# Designing a nanobody against a Fulvivirga response regulator

The target is a response regulator from Fulvivirga, possibly a single domain of it.

Target sequence: MKPIILVIEDDEPLGWLIEKVLNNDFNVTIKREGVTAMEWLLEGNIPELILCDFVLPKISGLDFLQNLTKSGVFKEIPVIMYTSHVDEQLKQNCFEAGALEVIEKPFDPPKLIKTINEIIKAENNVKY

Starting nanobody, numbered sequentially rather than by an antibody scheme: QVQLQESGGGLVQAGESLRLSCAASGGTSSIRTMGWFRQAPGKEREFVASISLLLGRTYAMDFVKGRFTISRDNSKNTLYLQMNSLKPEDTAVYYCAASENHGRGTSEELYDYWGQGTQVTVSS

Co-folded model of the target and the binder:
């Protein structure tokens, strides 16, 4: 059974592209807002990893991440934040909020898949 | 419940080195980040360094960069802080902390579990 990846991306064409890139290796679920992503989690859906855009409507990706971390129930889910412009302050804010990694878009698809697989493999090793 | 126990503190001269250890026990499979904080007399407890357990990513405050190295034993039950070129300003109680989240954050509220602390005293 393929690992479940939650993608939070409000730009429909980019969301579709990410899904196309990842679907051969993963089961991708896309939500367009942090609130609907959180609702999906609260329904008992637990992804192996979350890929979250920094810029989202209503609440930012950073706000979503902060809420996720405060939840206690979901804070162990690895989160990759992604954004168009990475600087050191943004990276520090993301790491403070609980992000495992911060990446710059546009994605390199093979590198993204490799990174996701490394994280999922490492998570299994930490548990043992 | 996760329990953390620091060791390796003591009295050293300025310029010398010291290695702190933190043994983790209990339900450690939930831990995703470990780190070191310190509290000097009369000061607030402050972040020193952390390590993310998934990929071994580290973060350290500028005031210790190049001097302190955080690491973890391959068994993943012991956290270390190698402290080189110690200064009197490094005198503090050093605390081991652990978190269930993956972030390398500096805020105390991000860390779920805390040790009792070990005293490091650096004389000039």
């Amino acid at each position: 059974m393929k690992p479940i990846i939650l993608v939070i991306e409000d730009d429909e064409p980019l969301g579709w592209l990410i899904e196309k890139v990842l679907n051969n290796d993963f089961n991708v679920t896309i939500k367009r807002e942090g609130v609907t992503a959180m609702e999906w989690l609260l329904e008992g859906n637990i992804p192996e990893l979350i890929l979250c855009d920094f810029v989202l409507p209503k609440i930012s990706g950073l706000d979503f991440l902060q809420n996720l971390t405060k939840s206690g129930v979901f804070k162990e889910i690895p989160v990759i934040m992604y954004t168009s412009h990475v600087d050191e302050q943004l990276k520090q804010n993301c790491f403070e909020a609980g992000a495992l990694e911060v990446i710059e878009k546009p994605f390199d698809p093979p590198k993204l898949i490799k990174t996701i697989n490394e994280i999922i493999k490492a998570e299994n090793n930490v548990k043992y | 419940q996760v329990q953390l126990q620091e060791s390796g503190g003591g009295l050293v001269q300025a310029g010398e080195s010291l290695r702190l250890s933190c043994a983790a026990s209990g339900g450690t499979s939930s831990i995703r980040t470990m780190g070191w904080f310190r509290q000097a007399p009369g000061k607030e407890r402050e972040f020193v360094a952390s390590i993310s357990l998934l990929l071994g990513r580290t973060y350290a405050m500028d005031f210790v960069k190049g001097r302190f190295t955080i690491s973890r034993d391959n068994s993943k039950n012991t956290l270390y802080l190698q402290m080189n070129s110690l200064k009197p300003e490094d005198t503090a109680v050093y605390y081991c902390a652990a978190s269930e989240n993956h972030g390398r954050g500096t805020s105390e509220e991000l860390y779920d579990y805390w040790g009792q602390g070990t005293q490091v005293t650096v004389s000039s």

Every structure and binding outcome here is a prediction from a modeled interface, not a measurement.

## 1. L54F + R57K + L110W

In the nanobody's CDR2, L54 rests against target A122, E123 and V126, and R57 forms a salt bridge with target E101. L110, in CDR3, touches target E96. What happens when all three change?

Result: Predicted affinity is far lower, and the starting design remains the parent sequence. No reliable binding pose emerges, so contacts cannot show which mutation is responsible.

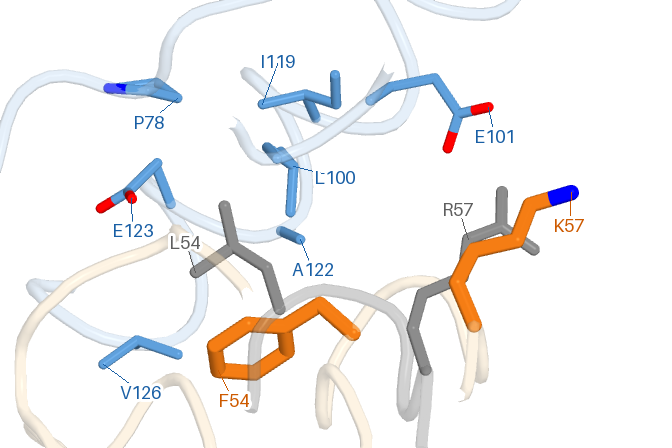
L54F and R57K near target E101, A122, E123 and V126, with old side chains gray, new ones orange and target residues blue. In every panel, a dashed line is a polar contact in that particular model; only those that persist from model to model count as bonds in the text.

## 2. L110R

Nanobody L110 lies against target E96. How does arginine compare?

Result: Computed binding goes up, and L110R joins the parent sequence. R110 keeps the packing and adds a hydrogen bond to the backbone of target E96. A long side chain with a polar, positive tip probably suits this acidic spot better than leucine.

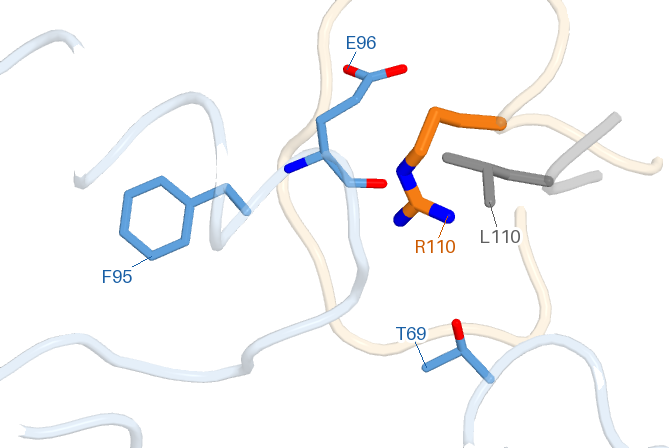
L110R with target T69, F95 and E96.

## 3. R104P

In CDR3, R104 touches target F95, hydrogen-bonds to the backbone of target L100 and pairs with target E101. What does proline do here?

Result: The mutation is predicted to destabilize the complex greatly and is dropped. The model finds no dependable pose. Proline restricts the backbone and lacks an amide hydrogen, so it may disrupt the loop's shape.

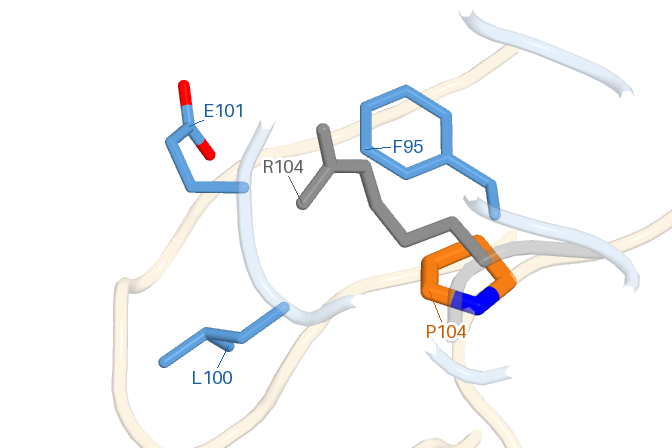
R104P, overlaid on the parent's pose, with target F95, L100 and E101.

## 4. L54I + R104V + T106K

Nanobody L54 now touches target A122 and E123, R104 meets target F95, L100 and E101, and the backbone of T106 hydrogen-bonds to target E96. How does this combination fare?

Result: Predicted affinity is higher, and all three mutations carry forward. I54 additionally reaches target L100 and I119, V104 retains only the packing on target F95, and K106 keeps the backbone bond. Broader hydrophobic contact at 54 may help, though no mutation is isolated. The loss of arginine at 104 is evidently tolerable here.

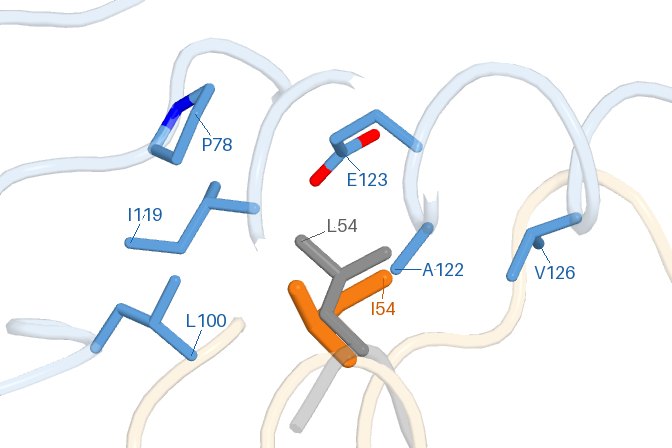
L54I with target L100, I119, A122 and E123.

## 5. S52E + E100R + N101T

S52, in CDR2, grazes target L100. In CDR3, E100 forms a salt bridge with target K75, while N101 brushes target T69, A97 and G98. What is the net effect?

Result: Computed binding is about the same, so the parent sequence stands. E52 packs against target L100, and T101 against target T69. R100 touches target E76 and bonds to the backbone of target G72, but sits near the like-charged target K75. Nanobody S107 loses its hydrogen bonds to target E96, so gains and losses may cancel.

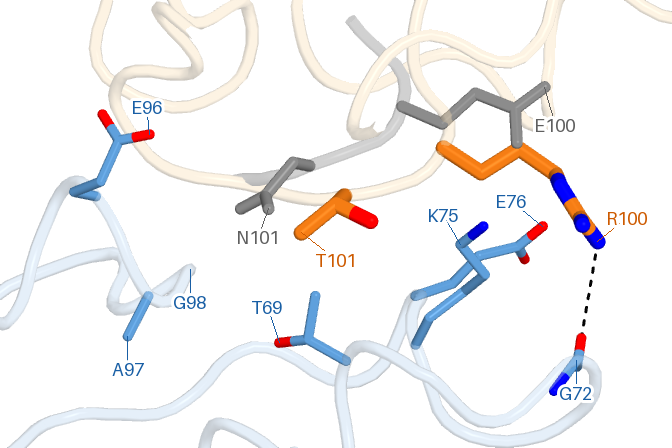
E100R and N101T with target T69, G72, K75 and E76.

## 6. S29G + S52E + E100R

S29, in CDR1, rests on target K127. Nanobody S52 skims target L100, and nanobody E100 pairs with target K75. Which way does binding move?

Result: The design is expected to reduce affinity and is set aside. G29 keeps little contact, while E52 packs against target L100. R100 forms a salt bridge with target E76 but remains near target K75. Nanobody V104, K106 and S107 lose contacts with target F95 and E96, which may outweigh the new bridge.

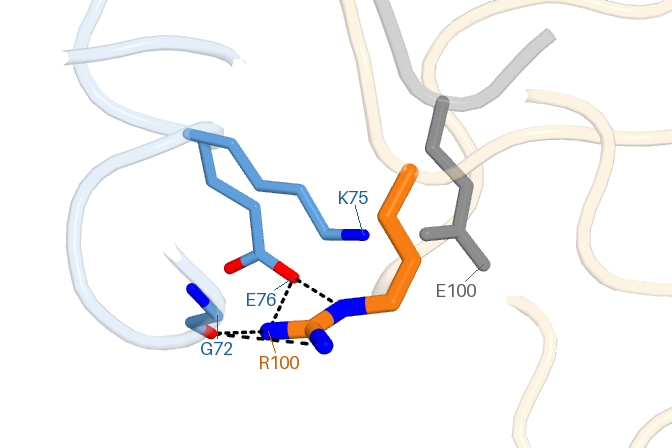
E100R with target G72, K75 and E76.

## 7. N101Q + H102Y + G103A

In CDR3, N101 lightly touches target T69, A97 and G98, and G103 skims target F95, G98 and A99. H102 packs against target E76, P78 and L100 and hydrogen-bonds to target E123. What if all three grow?

Result: The predicted loss is large, and none is kept. No trustworthy pose is found. Crowding or the loss of glycine's flexibility could be responsible, but the causes cannot be separated.

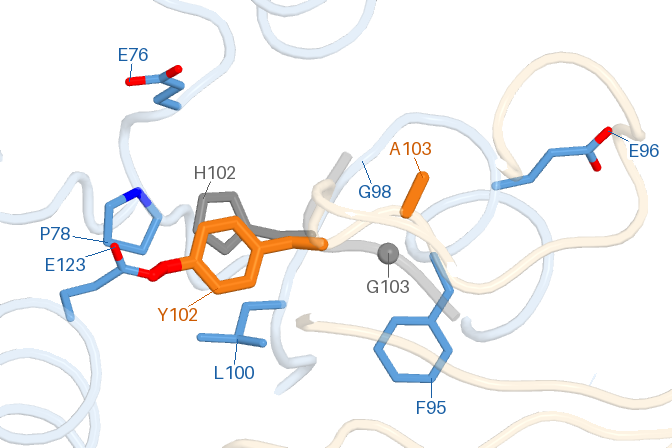
H102Y and G103A with target E76, P78, G98, L100 and E123.

## 8. S52E

Nanobody S52 makes only glancing contact with target L100. What does glutamate do by itself?

Result: Computed binding goes down sharply, leaving the parent sequence in place. E52 packs against target L100, but nanobody V104, K106 and S107 again lose contacts with target F95 and E96. In this background, the larger side chain may displace CDR3.

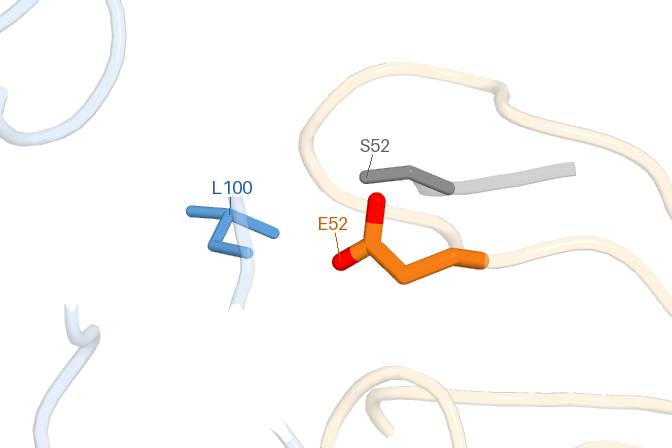
S52E with target L100.

## 9. N101T

Nanobody N101 sits loosely by target T69, A97 and G98. Does threonine alone make a difference?

Result: Predicted affinity is essentially unchanged, and the mutation is not adopted. T101 packs against target T69, a contact that seems worth little alone.

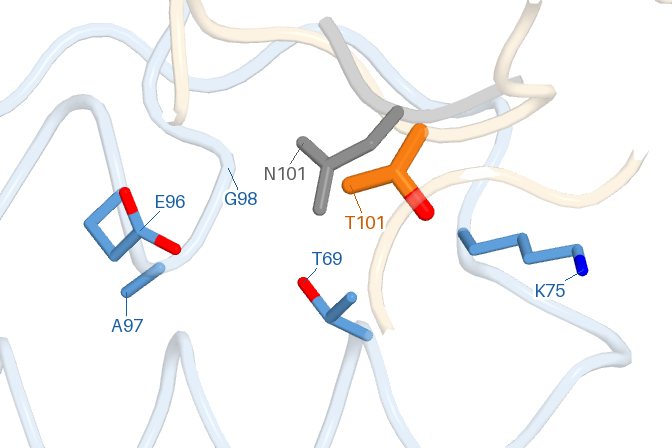
N101T with target T69, A97 and G98.

## 10. M34V + S52E + N101T

M34, in CDR1, has no consistent target contact, while nanobody S52 and N101 lightly touch target L100 and T69, respectively. How do these mutations behave together?

Result: They are predicted to stabilize the complex, and all enter the parent sequence. E52 and T101 pack as in earlier designs. Target Y128, the chain's last residue, now meets nanobody V34, A24 and I31 and hydrogen-bonds to the C22 backbone.

The smaller valine may make room for this tyrosine, although M34V is never tested alone. Positions 22, 24 and 34 normally face the nanobody's core, so this modeled arrangement deserves caution.

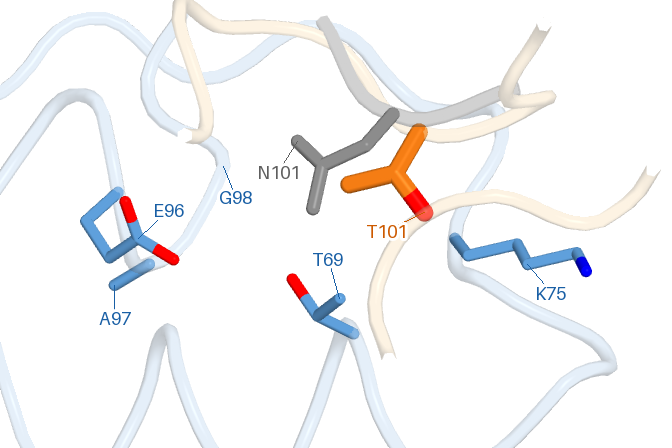
N101T with target T69, K75 and G98.

## 11. E52I + R57F + E100K

Nanobody E52 touches target L100, and nanobody E100 pairs with target K75. R57 packs against target F95, bonds to the backbone of target L100 and pairs with target E101. What follows from replacing these charged residues?

Result: Predicted affinity is much lower, and the design is discarded. I52 hardly reaches target L100, F57 has no lasting contact, and K100 touches target K75 without a salt bridge. Losing R57's interactions is one plausible cause.

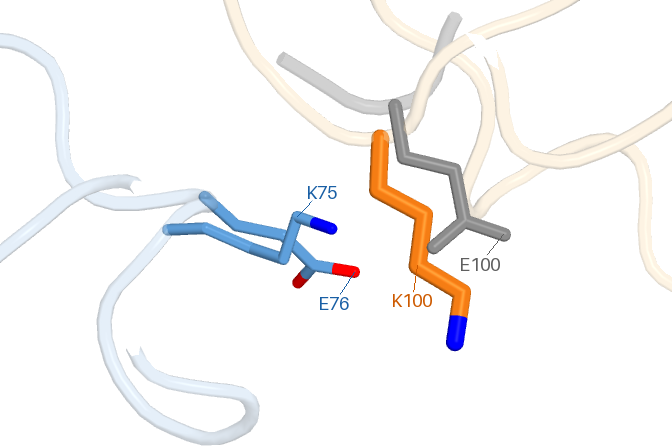
E100K with target K75 and E76.

## 12. I54M + R57N + H102F

Nanobody I54 covers target L100, I119, A122, E123 and V126, while R57 engages target F95, L100 and E101. H102 packs around target P78 and hydrogen-bonds to target E123. How do these replacements compare?

Result: This set is expected to reduce affinity greatly and is not retained. M54 keeps most of the packing, but N57 makes only a hydrogen bond to target E101. F102 adds target I77 but cannot hydrogen-bond to target E123. The missing polar interactions probably contribute.

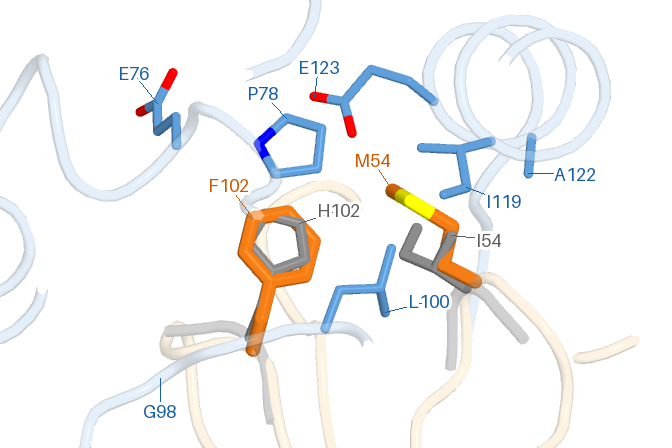
H102F and I54M with target P78, L100, I119 and E123.

## 13. E100R

Nanobody E100 still forms its salt bridge with target K75. What does reversing the charge alone do?

Result: There is a predicted gain, and E100R enters the parent sequence. R100 packs against target K75 and E76 and forms a salt bridge with the latter, while nanobody D112 takes over the pairing with target K75. Satisfying both charges may explain the benefit. Designs 5, 6 and 11 also place a positive residue here without a gain, so the accompanying residues likely matter.

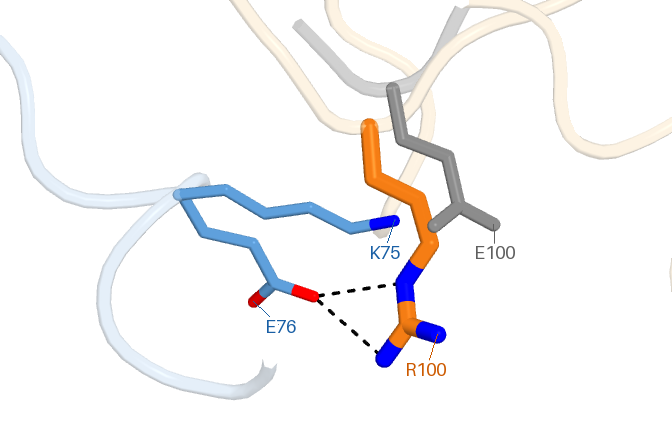
E100R with target K75 and E76.

## 14. S29R + L53Y + I54T

Nanobody S29 grazes target V126, L53 in CDR2 touches target Y128, and I54 covers target L100, A122, E123 and V126. What do more polar residues bring?

Result: Computed binding goes down, so the parent sequence stays. R29 gains contacts with target K127 and Y128, but Y53 has no steady partner. T54 touches target L100 and I119 and hydrogen-bonds to target E123, while losing target A122 and V126. Reduced hydrophobic packing may outweigh the additions.

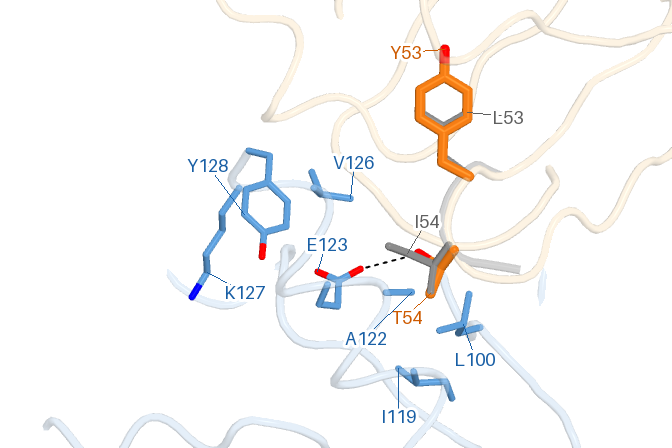
I54T and L53Y with target L100, E123, V126 and Y128.

## 15. V104I

Nanobody V104 packs against target F95 and shares a backbone hydrogen bond with it. Does one more carbon matter?

Result: Predicted affinity holds about level, and valine stays. I104 preserves both interactions and also touches target E96, suggesting that either branched side chain fits.

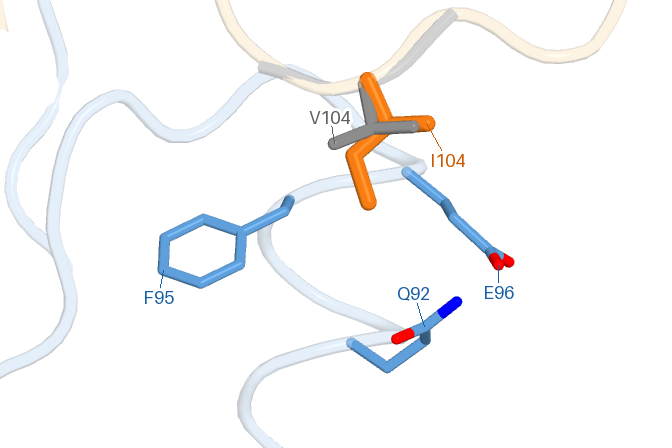
V104I with target F95 and E96.

## What the predictions favor

Design 13 is the best overall, with far higher predicted affinity than the start. It carries M34V + S52E + L54I + E100R + N101T + R104V + T106K + L110R.

Final sequence: QVQLQESGGGLVQAGESLRLSCAASGGTSSIRTVGWFRQAPGKEREFVASIELILGRTYAMDFVKGRFTISRDNSKNTLYLQMNSLKPEDTAVYYCAASRTHGVGKSEERYDYWGQGTQVTVSS

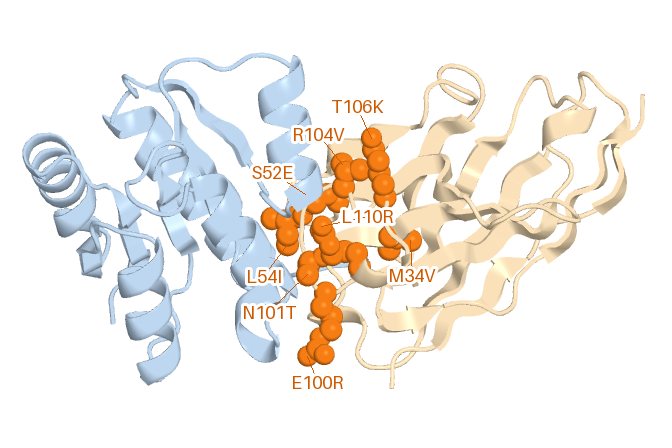
The final complex, with the target pale blue, the nanobody pale orange and side chains that differ from the start as orange spheres.

The predictions favor arginine at nanobody 110, beside target E96, and at nanobody 100, where it pairs with target E76 while D112 meets target K75. Both gains come from single mutations. Valine or isoleucine suits position 104 against target F95.

Evidence from combined mutations supports isoleucine at 54, against target L100 and the helix bearing A122 and E123. It also supports keeping R57 for target E101 and H102 for target P78 and E123. More tentatively, V34 and L53 accommodate target Y128.

The predictions argue against proline at 104, enlarging 101–103 together and replacing R57, whose substitutions all occur in designs with large predicted losses. Glutamate at 52 depends on its background: alone it brings a large predicted loss, yet it belongs to the best design.